Interviewer: The binder covers two helical stretches and the adjoining loops of UPF0235 protein KKG35_11820, a bacterial protein.

The target sequence is: MPYLSAGGDNAVLLEIYVQPKSSKNRVCGIHNRMLKIAITAPPVDGKANSQITAFLAKLFRVPKSAVTLVSGLQGRTKKVSVSGINLEQARAVLSTIL

The starting antibody Fv is: VH: EVQLQESGPSLVKPSQTLSLTCSVTGDSVTDGFWSWIRKFPGNKLEYMGYIFEDGSTEYHPSLKSRISITRDTSKNQHYLQLSSVTTEDTATYYCANYQSNYWGEGTLVTVSA VL: DIVLTQSPATLSVTPGDSVSLSCRASQSVLILLHWYQQKSHESPRLLIKYSSTRESGIPSRFSGSGSGTDFTLSINSVETEDFGMYFCQQTRIESDTFGGGTKLEIK

Folding the sequences together gives this model.
Amino acid sequence: MPYLSAGGDNAVLLEIYVQPKSSKNRVCGIHNRMLKIAITAPPVDGKANSQITAFLAKLFRVPKSAVTLVSGLQGRTKKVSVSGINLEQARAVLSTIL
Amino acid sequence: EVQLQESGPSLVKPSQTLSLTCSVTGDSVTDGFWSWIRKFPGNKLEYMGYIFEDGSTEYHPSLKSRISITRDTSKNQHYLQLSSVTTEDTATYYCANYQSNYWGEGTLVTVSA
Amino acid sequence: DIVLTQSPATLSVTPGDSVSLSCRASQSVLILLHWYQQKSHESPRLLIKYSSTRESGIPSRFSGSGSGTDFTLSINSVETEDFGMYFCQQTRIESDTFGGGTKLEIK
Repeated sequence: MPYLSAGGDNAVLLEIYVQPKSSKNRVCGIHNRMLKIAITAPPVDGKANSQITAFLAKLFRVPKSAVTLVSGLQGRTKKVSVSGINLEQARAVLSTIL
Repeated sequence: EVQLQESGPSLVKPSQTLSLTCSVTGDSVTDGFWSWIRKFPGNKLEYMGYIFEDGSTEYHPSLKSRISITRDTSKNQHYLQLSSVTTEDTATYYCANYQSNYWGEGTLVTVSA
Repeated sequence: DIVLTQSPATLSVTPGDSVSLSCRASQSVLILLHWYQQKSHESPRLLIKYSSTRESGIPSRFSGSGSGTDFTLSINSVETEDFGMYFCQQTRIESDTFGGGTKLEIK
């Protein structure tokens, strides 16, 4: 999983590619070694970023405060930290949907 | 410290709607996952569903037609409604924070004519 | 849906014994399998998450193992406070199904 790496003792880092204006929020697969995520919001005014953090929090079953946008605030390519889950656990969650 | 407490009627008649309240202190119902679980006679547990931070819900497939989980953020409460109950819905009902670090004490609801 | 079968239904032991409780899934749940304890007149308590990760504050005598379909909760040197019900739960699919439970009781 090239888009997934350890982010510390109990955290992971995700490299994601955002597809906006979709019919629903979902994981679409792999795009350019990134996890491709569709969202319903347009990629403006932080709404996409808030929707992405909520979507990832729900996917990994962690609080939204455990999901931090590390880079890519204004772009479609984003790096996200998820705390409260380790690499093996995150792989298992992602395997249920890929 | 997070604390949860269930409240509502202990007796409900068949065909009525079971309505329970979970009161939360020490955390906000707008943070994380707020769920309902029930324990039947004979020690069988059933995960009923949850409400997430964004107001979205997920329900056990067998309950989707008659379950509703809602919240009131100003009261810091979340609610269970289960319609068209039968005696098979007699159980101890728990509210919990997801990953189940924090559970309410549980409330027994008996469905009886 | 995924059926979780716990065995044995009842396990009678003397304090100090070491025991293993089984949970078998009808299809793979990867490591998305969690263990709970419920003592008499108490609410359930999370012991082990993701098959083998002990929850904070849980004594080290509790451990979990397994992946796929076969999972084990082990209790090394059972203490008197350990008697009660033990449940496994899967979170691979959205039903979040529990097993039927194992009762750990004093011999």

What does that surface offer?

Designer: One side presents Lys58, Arg61 and Lys64 beside Ala54 and Ala57, and mostly faces the heavy chain. The other runs from Glu88 to Thr96 and faces the light chain. Binder residues carry H: or L:, target residues have no prefix, and numbering is sequential along each chain. All structures and binding outcomes here are model predictions, not measurements.

Interviewer: What happens with H:Phe52→Leu + H:Ser56→Asn + L:Thr53→Ile?

Designer: H:Phe52 rests against Ala57 and Lys58, H:Ser56 hydrogen-bonds to Lys58, and L:Thr53 to Gln89. The variant is predicted to bind far worse than the start and has no reliable placement. Losing an aromatic ring and hydroxyl groups together may be too much, but the effects cannot be separated.

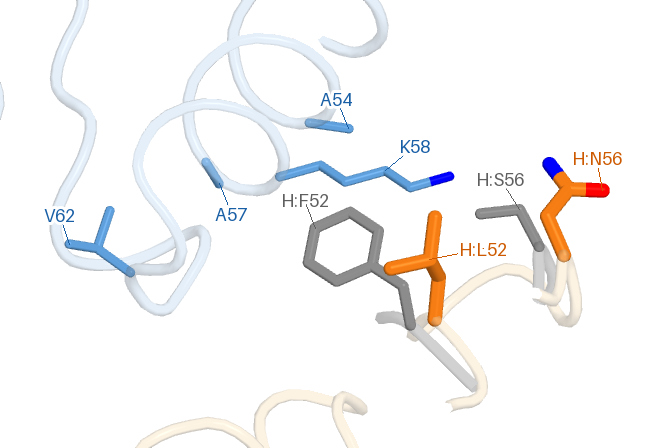
H:Phe52→Leu + H:Ser56→Asn overlaid on the earlier pose near Ala57 and Lys58, with old side chains gray, new ones orange and target residues blue. Each close-up shows one of several predicted models, with close polar atoms joined by dashes; the text goes by what most predictions agree on, which may be fewer bonds.

Interviewer: And H:Asp31→Asn, in CDR-H1?

Designer: The aspartate has no steady target contact. The predicted effect is positive, making this the running best. Asparagine has no steady contact either, but Lys58 switches its salt bridge from H:Glu58 to H:Asp54 and leaves H:Tyr50. Any benefit seems indirect.

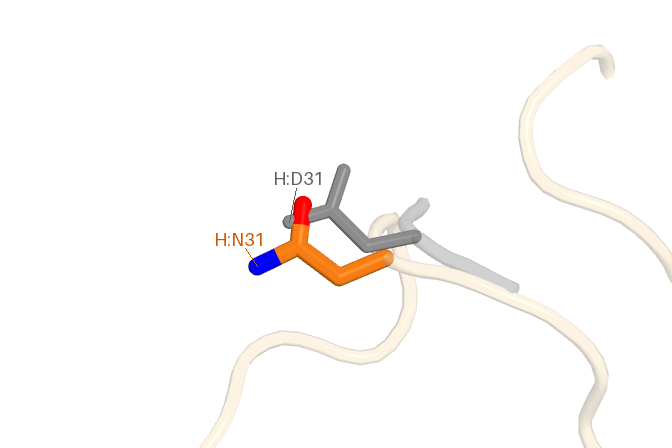
H:Asp31→Asn, with no target residue close enough to draw.

Interviewer: What about L:Tyr50→Asn, in CDR-L2?

Designer: The tyrosine lies against Gln89. The calculation strongly disfavors the edit. Asparagine still touches Gln89 and even hydrogen-bonds to it, but L:Thr53 loses its own bond there and L:Ile31 leaves Ala92. A new hydrogen bond apparently cannot replace the ring's broad surface.

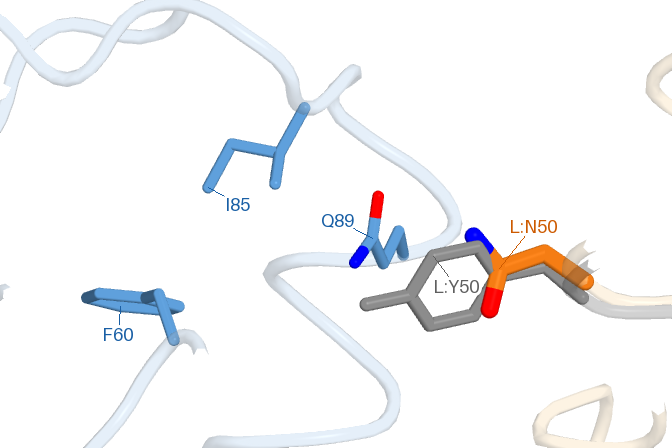
L:Tyr50→Asn beside Phe60, Ile85 and Gln89.

Interviewer: How does H:Phe33→Tyr fare?

Designer: This CDR-H1 ring touches Lys58, Arg61 and Val62. The variant is inferior by the score. Tyrosine keeps only Arg61, while Lys58 returns from H:Asp54 to H:Glu58. There may be too little room for the added hydroxyl.

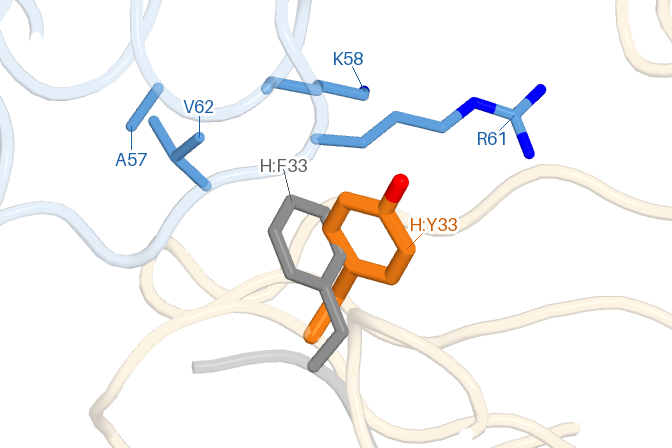
H:Phe33→Tyr near Lys58, Arg61 and Val62.

Interviewer: What does L:Leu30→Gln do in CDR-L1?

Designer: Leucine sits against Ala92, and its replacement is predicted to bind worse. Glutamine only grazes Ala92, Ser95 and Thr96, although L:Leu32 picks up Val93. A flexible polar side chain probably covers this helix face poorly.

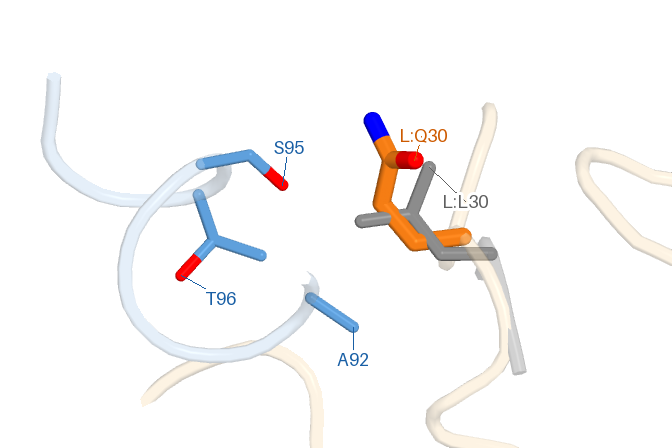
L:Leu30→Gln facing Ala92, Ser95 and Thr96.

Interviewer: Take H:Phe33→Gln + H:Asp54→Glu + H:Gln99→Thr + L:Tyr50→His.

Designer: H:Phe33 meets Lys58, Arg61 and Val62, H:Asp54 pairs with Lys58, H:Gln99 brushes Arg61, and L:Tyr50 covers Gln89. The predicted effect is strongly negative, and the model cannot place the binder with confidence. Both sides of the interface change, so no single edit can be blamed.

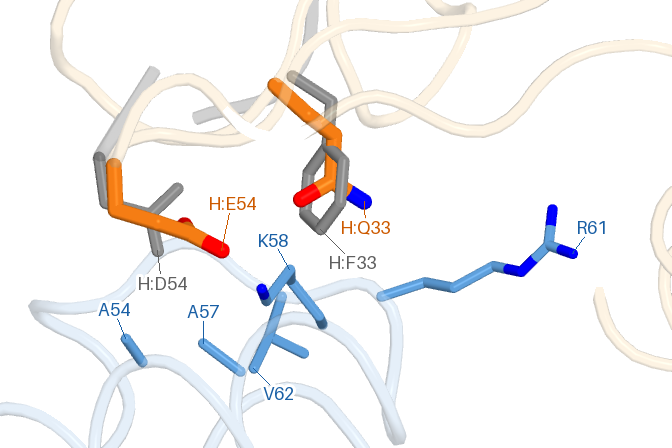
H:Phe33→Gln + H:Asp54→Glu overlaid on the earlier pose near Lys58, Arg61 and Val62.

Interviewer: And L:Tyr50→Thr by itself?

Designer: This removes the ring lying against Gln89, and the variant is far inferior by the score. Threonine touches and hydrogen-bonds to Gln89, but L:Thr53 again loses its bond. Across the interface, H:Phe52 leaves Ala54 and the H:Asp54 salt bridge disappears. As with asparagine, a small polar residue seems a poor substitute here.

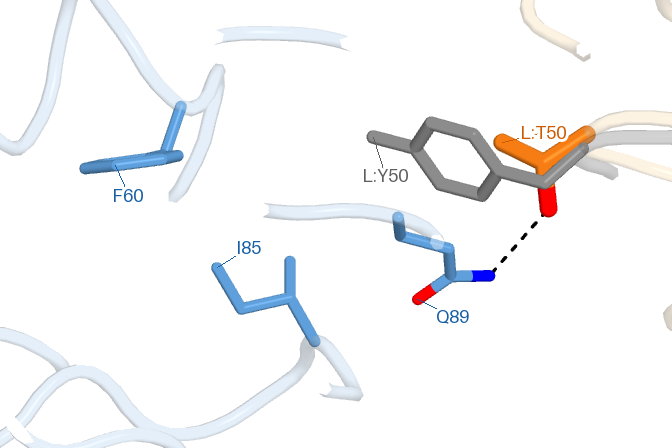
L:Tyr50→Thr beside Phe60, Ile85 and Gln89.

Interviewer: What comes of H:Phe52→His + H:Tyr98→Lys + L:Leu32→Arg + L:Tyr50→Arg?

Designer: In the running best, H:Phe52 spans Ala54, Ala57 and Lys58, while H:Tyr98 has no steady contact. L:Leu32 touches Ala92, and L:Tyr50 touches Gln89. The combination is predicted to bind far worse, with no dependable pose. Trading hydrophobic contacts for polar and charged groups is a plausible cause.

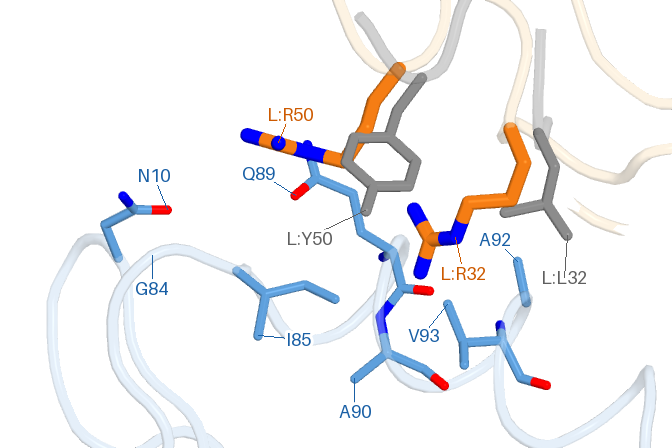
L:Leu32→Arg + L:Tyr50→Arg overlaid on the earlier pose near Gln89, Ala92 and Val93.

Interviewer: How about H:Gly32→Asp + H:Glu53→Phe + L:Leu30→Tyr?

Designer: H:Gly32 skims Pro63, H:Glu53 touches Lys64 and hydrogen-bonds to its backbone, and L:Leu30 meets Ala92. Predicted binding is about unchanged, so the running best stays. The aspartate settles against Pro63, the phenylalanine against Ala54, Ala57 and Lys64, and the tyrosine against Ser95 and Thr96. H:Asn31 now hydrogen-bonds to Lys64 and Ser65. However, H:Phe33 leaves Arg61 and Val62, and H:Phe52 leaves Ala57, so gains and losses may cancel.

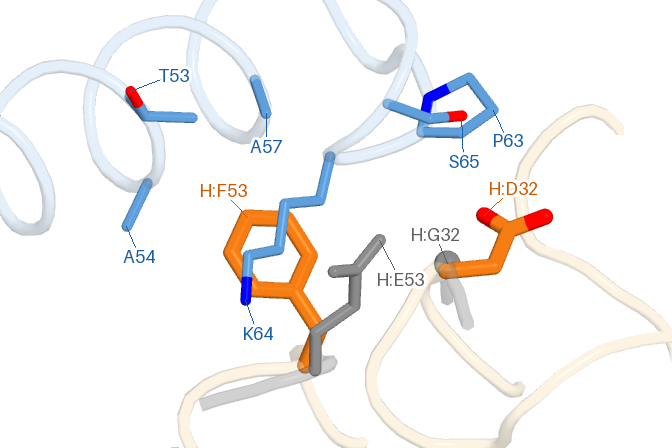
H:Glu53→Phe + H:Gly32→Asp near Ala54, Ala57, Pro63 and Lys64.

Interviewer: What does H:Gln99→Arg do in CDR-H3?

Designer: Glutamine makes only glancing contact with Arg61. The calculation has no real preference, and the edit is dropped. Arginine is just as peripheral, which may be why its charge matters little.

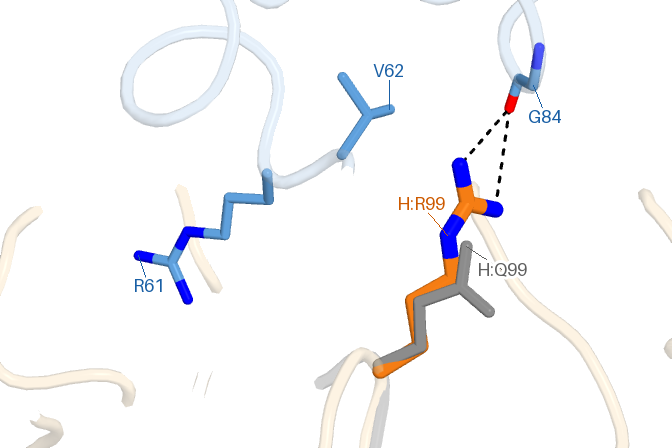
H:Gln99→Arg near Arg61 and Val62.

Interviewer: And H:Phe52→His alone?

Designer: The CDR-H2 phenylalanine covers Ala54, Ala57 and Lys58. The edit is heavily disfavored by the calculation. Histidine retains only Lys58, and the H:Asp54 salt bridge goes. The alanines offer small nonpolar surfaces, which probably suit a hydrophobic ring better than a smaller polar one.

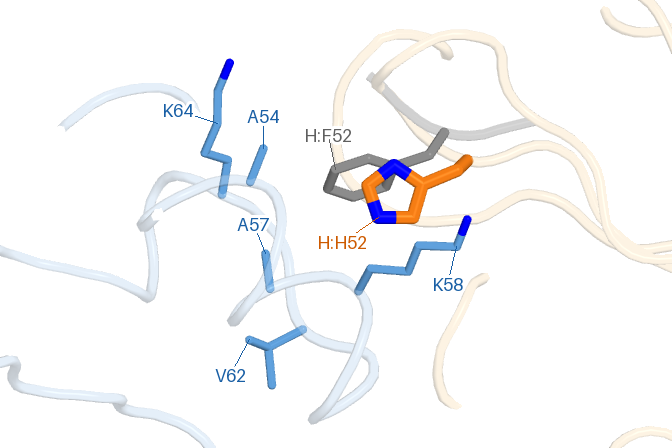
H:Phe52→His facing Ala54, Ala57 and Lys58.

Interviewer: What about L:Ile31→Leu?

Designer: Isoleucine fits against Glu88, Gln89 and Ala92. The predicted effect is negative. Leucine keeps Glu88 and Ala92 but misses Gln89, and the H:Asp54 salt bridge is also lost. The two residues are isomers, so the position of the branch likely matters.

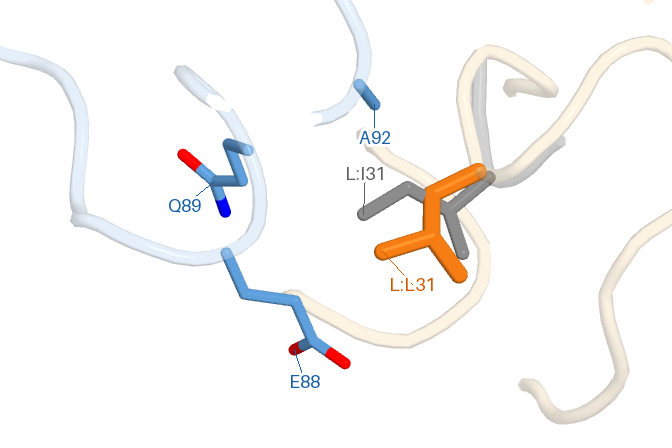
L:Ile31→Leu beside Glu88, Gln89 and Ala92.

Interviewer: How does H:Glu53→Leu compare?

Designer: Glutamate touches Lys64 and bonds to its backbone. The variant is about level with the running best by the score and is not kept. Leucine gives up that bond but lies against Ala54 and Lys64, and H:Asn31 reaches the Ser65 backbone. The H:Asp54 salt bridge is lost. This position seems able to trade polar contact for hydrophobic contact.

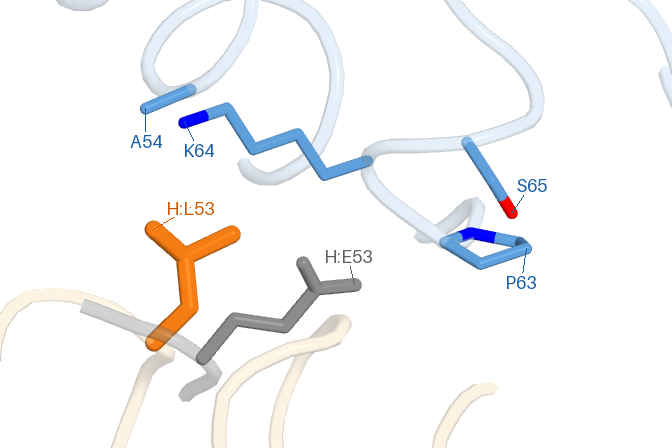
H:Glu53→Leu near Ala54, Lys64 and Ser65.

Interviewer: Consider H:Gly32→Asp + H:Glu53→Phe + H:Tyr98→Arg + L:Leu30→Tyr.

Designer: H:Gly32 is marginally in touch with Pro63, H:Glu53 engages Lys64, L:Leu30 meets Ala92, and H:Tyr98 has no steady partner. This variant is predicted to bind better and becomes the running best. The three edits seen together earlier make much the same contacts, and H:Asn31 again bonds to Lys64 and Ser65. Since that trio was neutral, H:Arg98 makes the difference in this background. It lies against Arg61 despite their like charges. Arginines can stack their flat ends, which might offset the repulsion.

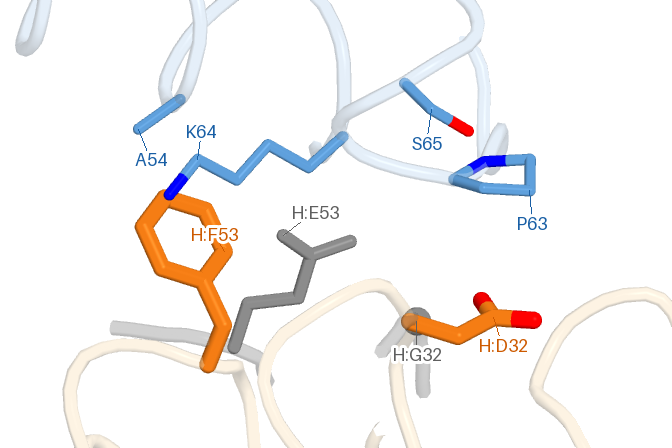
H:Glu53→Phe + H:Gly32→Asp near Ala54, Pro63, Lys64 and Ser65.

Interviewer: What happens with H:Trp34→Tyr + H:Asn101→Asp + L:Ile93→Pro?

Designer: Neither heavy-chain residue has a steady target contact, and L:Ile93, in CDR-L3, just brushes Arg61. The predicted effect is roughly neutral, so these edits are set aside. The heavy-chain replacements remain out of contact, while proline nestles against Leu59 and Thr96. L:Tyr30 gains a hydrogen bond to the Ser95 backbone, but L:Thr91 loses its backbone bond to Arg61, perhaps an even trade.

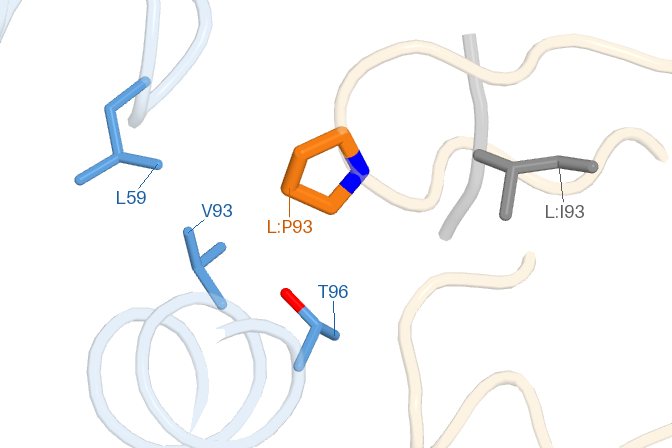
L:Ile93→Pro near Leu59, Val93 and Thr96, with the old binder overlaid on the new pose.

Interviewer: And H:Phe33→Ser + H:Trp34→Tyr + L:Ile93→Pro?

Designer: H:Phe33 now touches Ala57 and Lys58, H:Trp34 has no steady contact, and L:Ile93 grazes Arg61. The calculation favors this variant, which becomes the running best. Proline again meets Leu59 and Thr96, with the same exchange of light-chain hydrogen bonds. Serine makes no steady contact, but H:Phe52 regains Ala57 and H:Arg98 bonds to the Lys58 backbone. Removing the ring may give those neighbors room. The previous variant also carried H:Asn101→Asp, though, so the serine's contribution is not isolated.

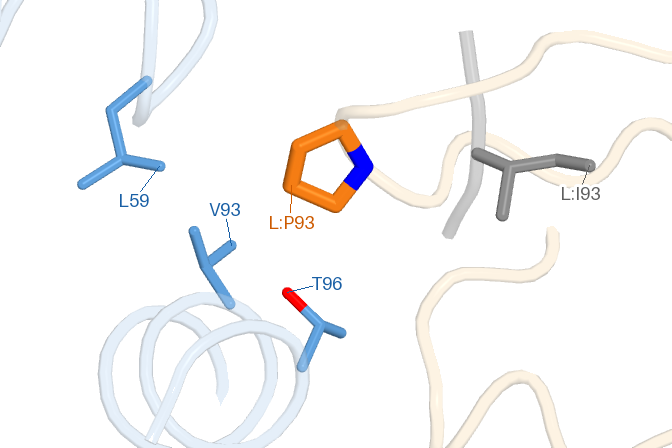
L:Ile93→Pro beside Leu59, Val93 and Thr96, with the old binder laid onto the new pose.

Interviewer: Which design is best overall?

Designer: That last one, which has a confidently modelled interface and is predicted to bind far better than the start. It carries H:Asp31→Asn + H:Gly32→Asp + H:Phe33→Ser + H:Trp34→Tyr + H:Glu53→Phe + H:Tyr98→Arg + L:Leu30→Tyr + L:Ile93→Pro.

Its sequence is: VH: EVQLQESGPSLVKPSQTLSLTCSVTGDSVTNDSYSWIRKFPGNKLEYMGYIFFDGSTEYHPSLKSRISITRDTSKNQHYLQLSSVTTEDTATYYCANRQSNYWGEGTLVTVSA VL: DIVLTQSPATLSVTPGDSVSLSCRASQSVYILLHWYQQKSHESPRLLIKYSSTRESGIPSRFSGSGSGTDFTLSINSVETEDFGMYFCQQTRPESDTFGGGTKLEIK

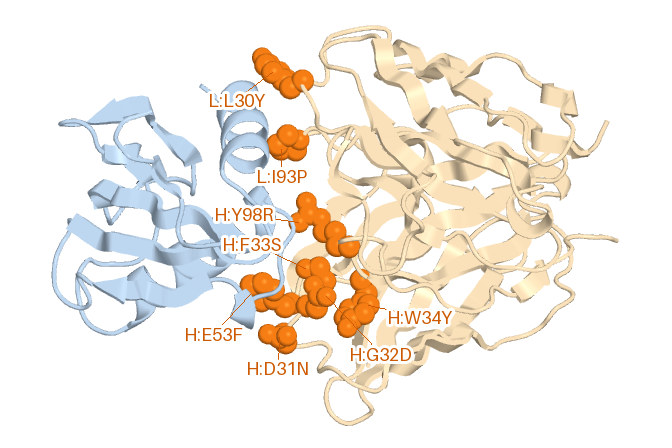
The whole final complex, with the target pale blue, the binder pale orange and side chains that differ from the start as orange spheres.

Interviewer: So what does this target want from a binder?

Designer: The predictions favor hydrophobic cover on both helical stretches. That means H:Phe52 over Ala54, Ala57 and Lys58, L:Tyr50 against Gln89, and the branched L:Ile31 against Glu88, Gln89 and Ala92. H:Phe53, L:Tyr30 and L:Pro93 extend that cover, though none shows a benefit by itself.

Polar contacts complete the favored interface. H:Glu58 and L:Asp96 pair with Lys58 and Arg61, L:Thr53 bonds to Gln89, and H:Asn31 bonds to Lys64 and Ser65. H:Arg98 lies along Arg61 and reaches the Lys58 backbone, with a small serine at H:33 in the best combination.

The predictions argue against histidine at H:52, tyrosine at H:33, glutamine at L:30 and leucine at L:31. They also strongly disfavor small polar residues at L:50, even when these form a new hydrogen bond.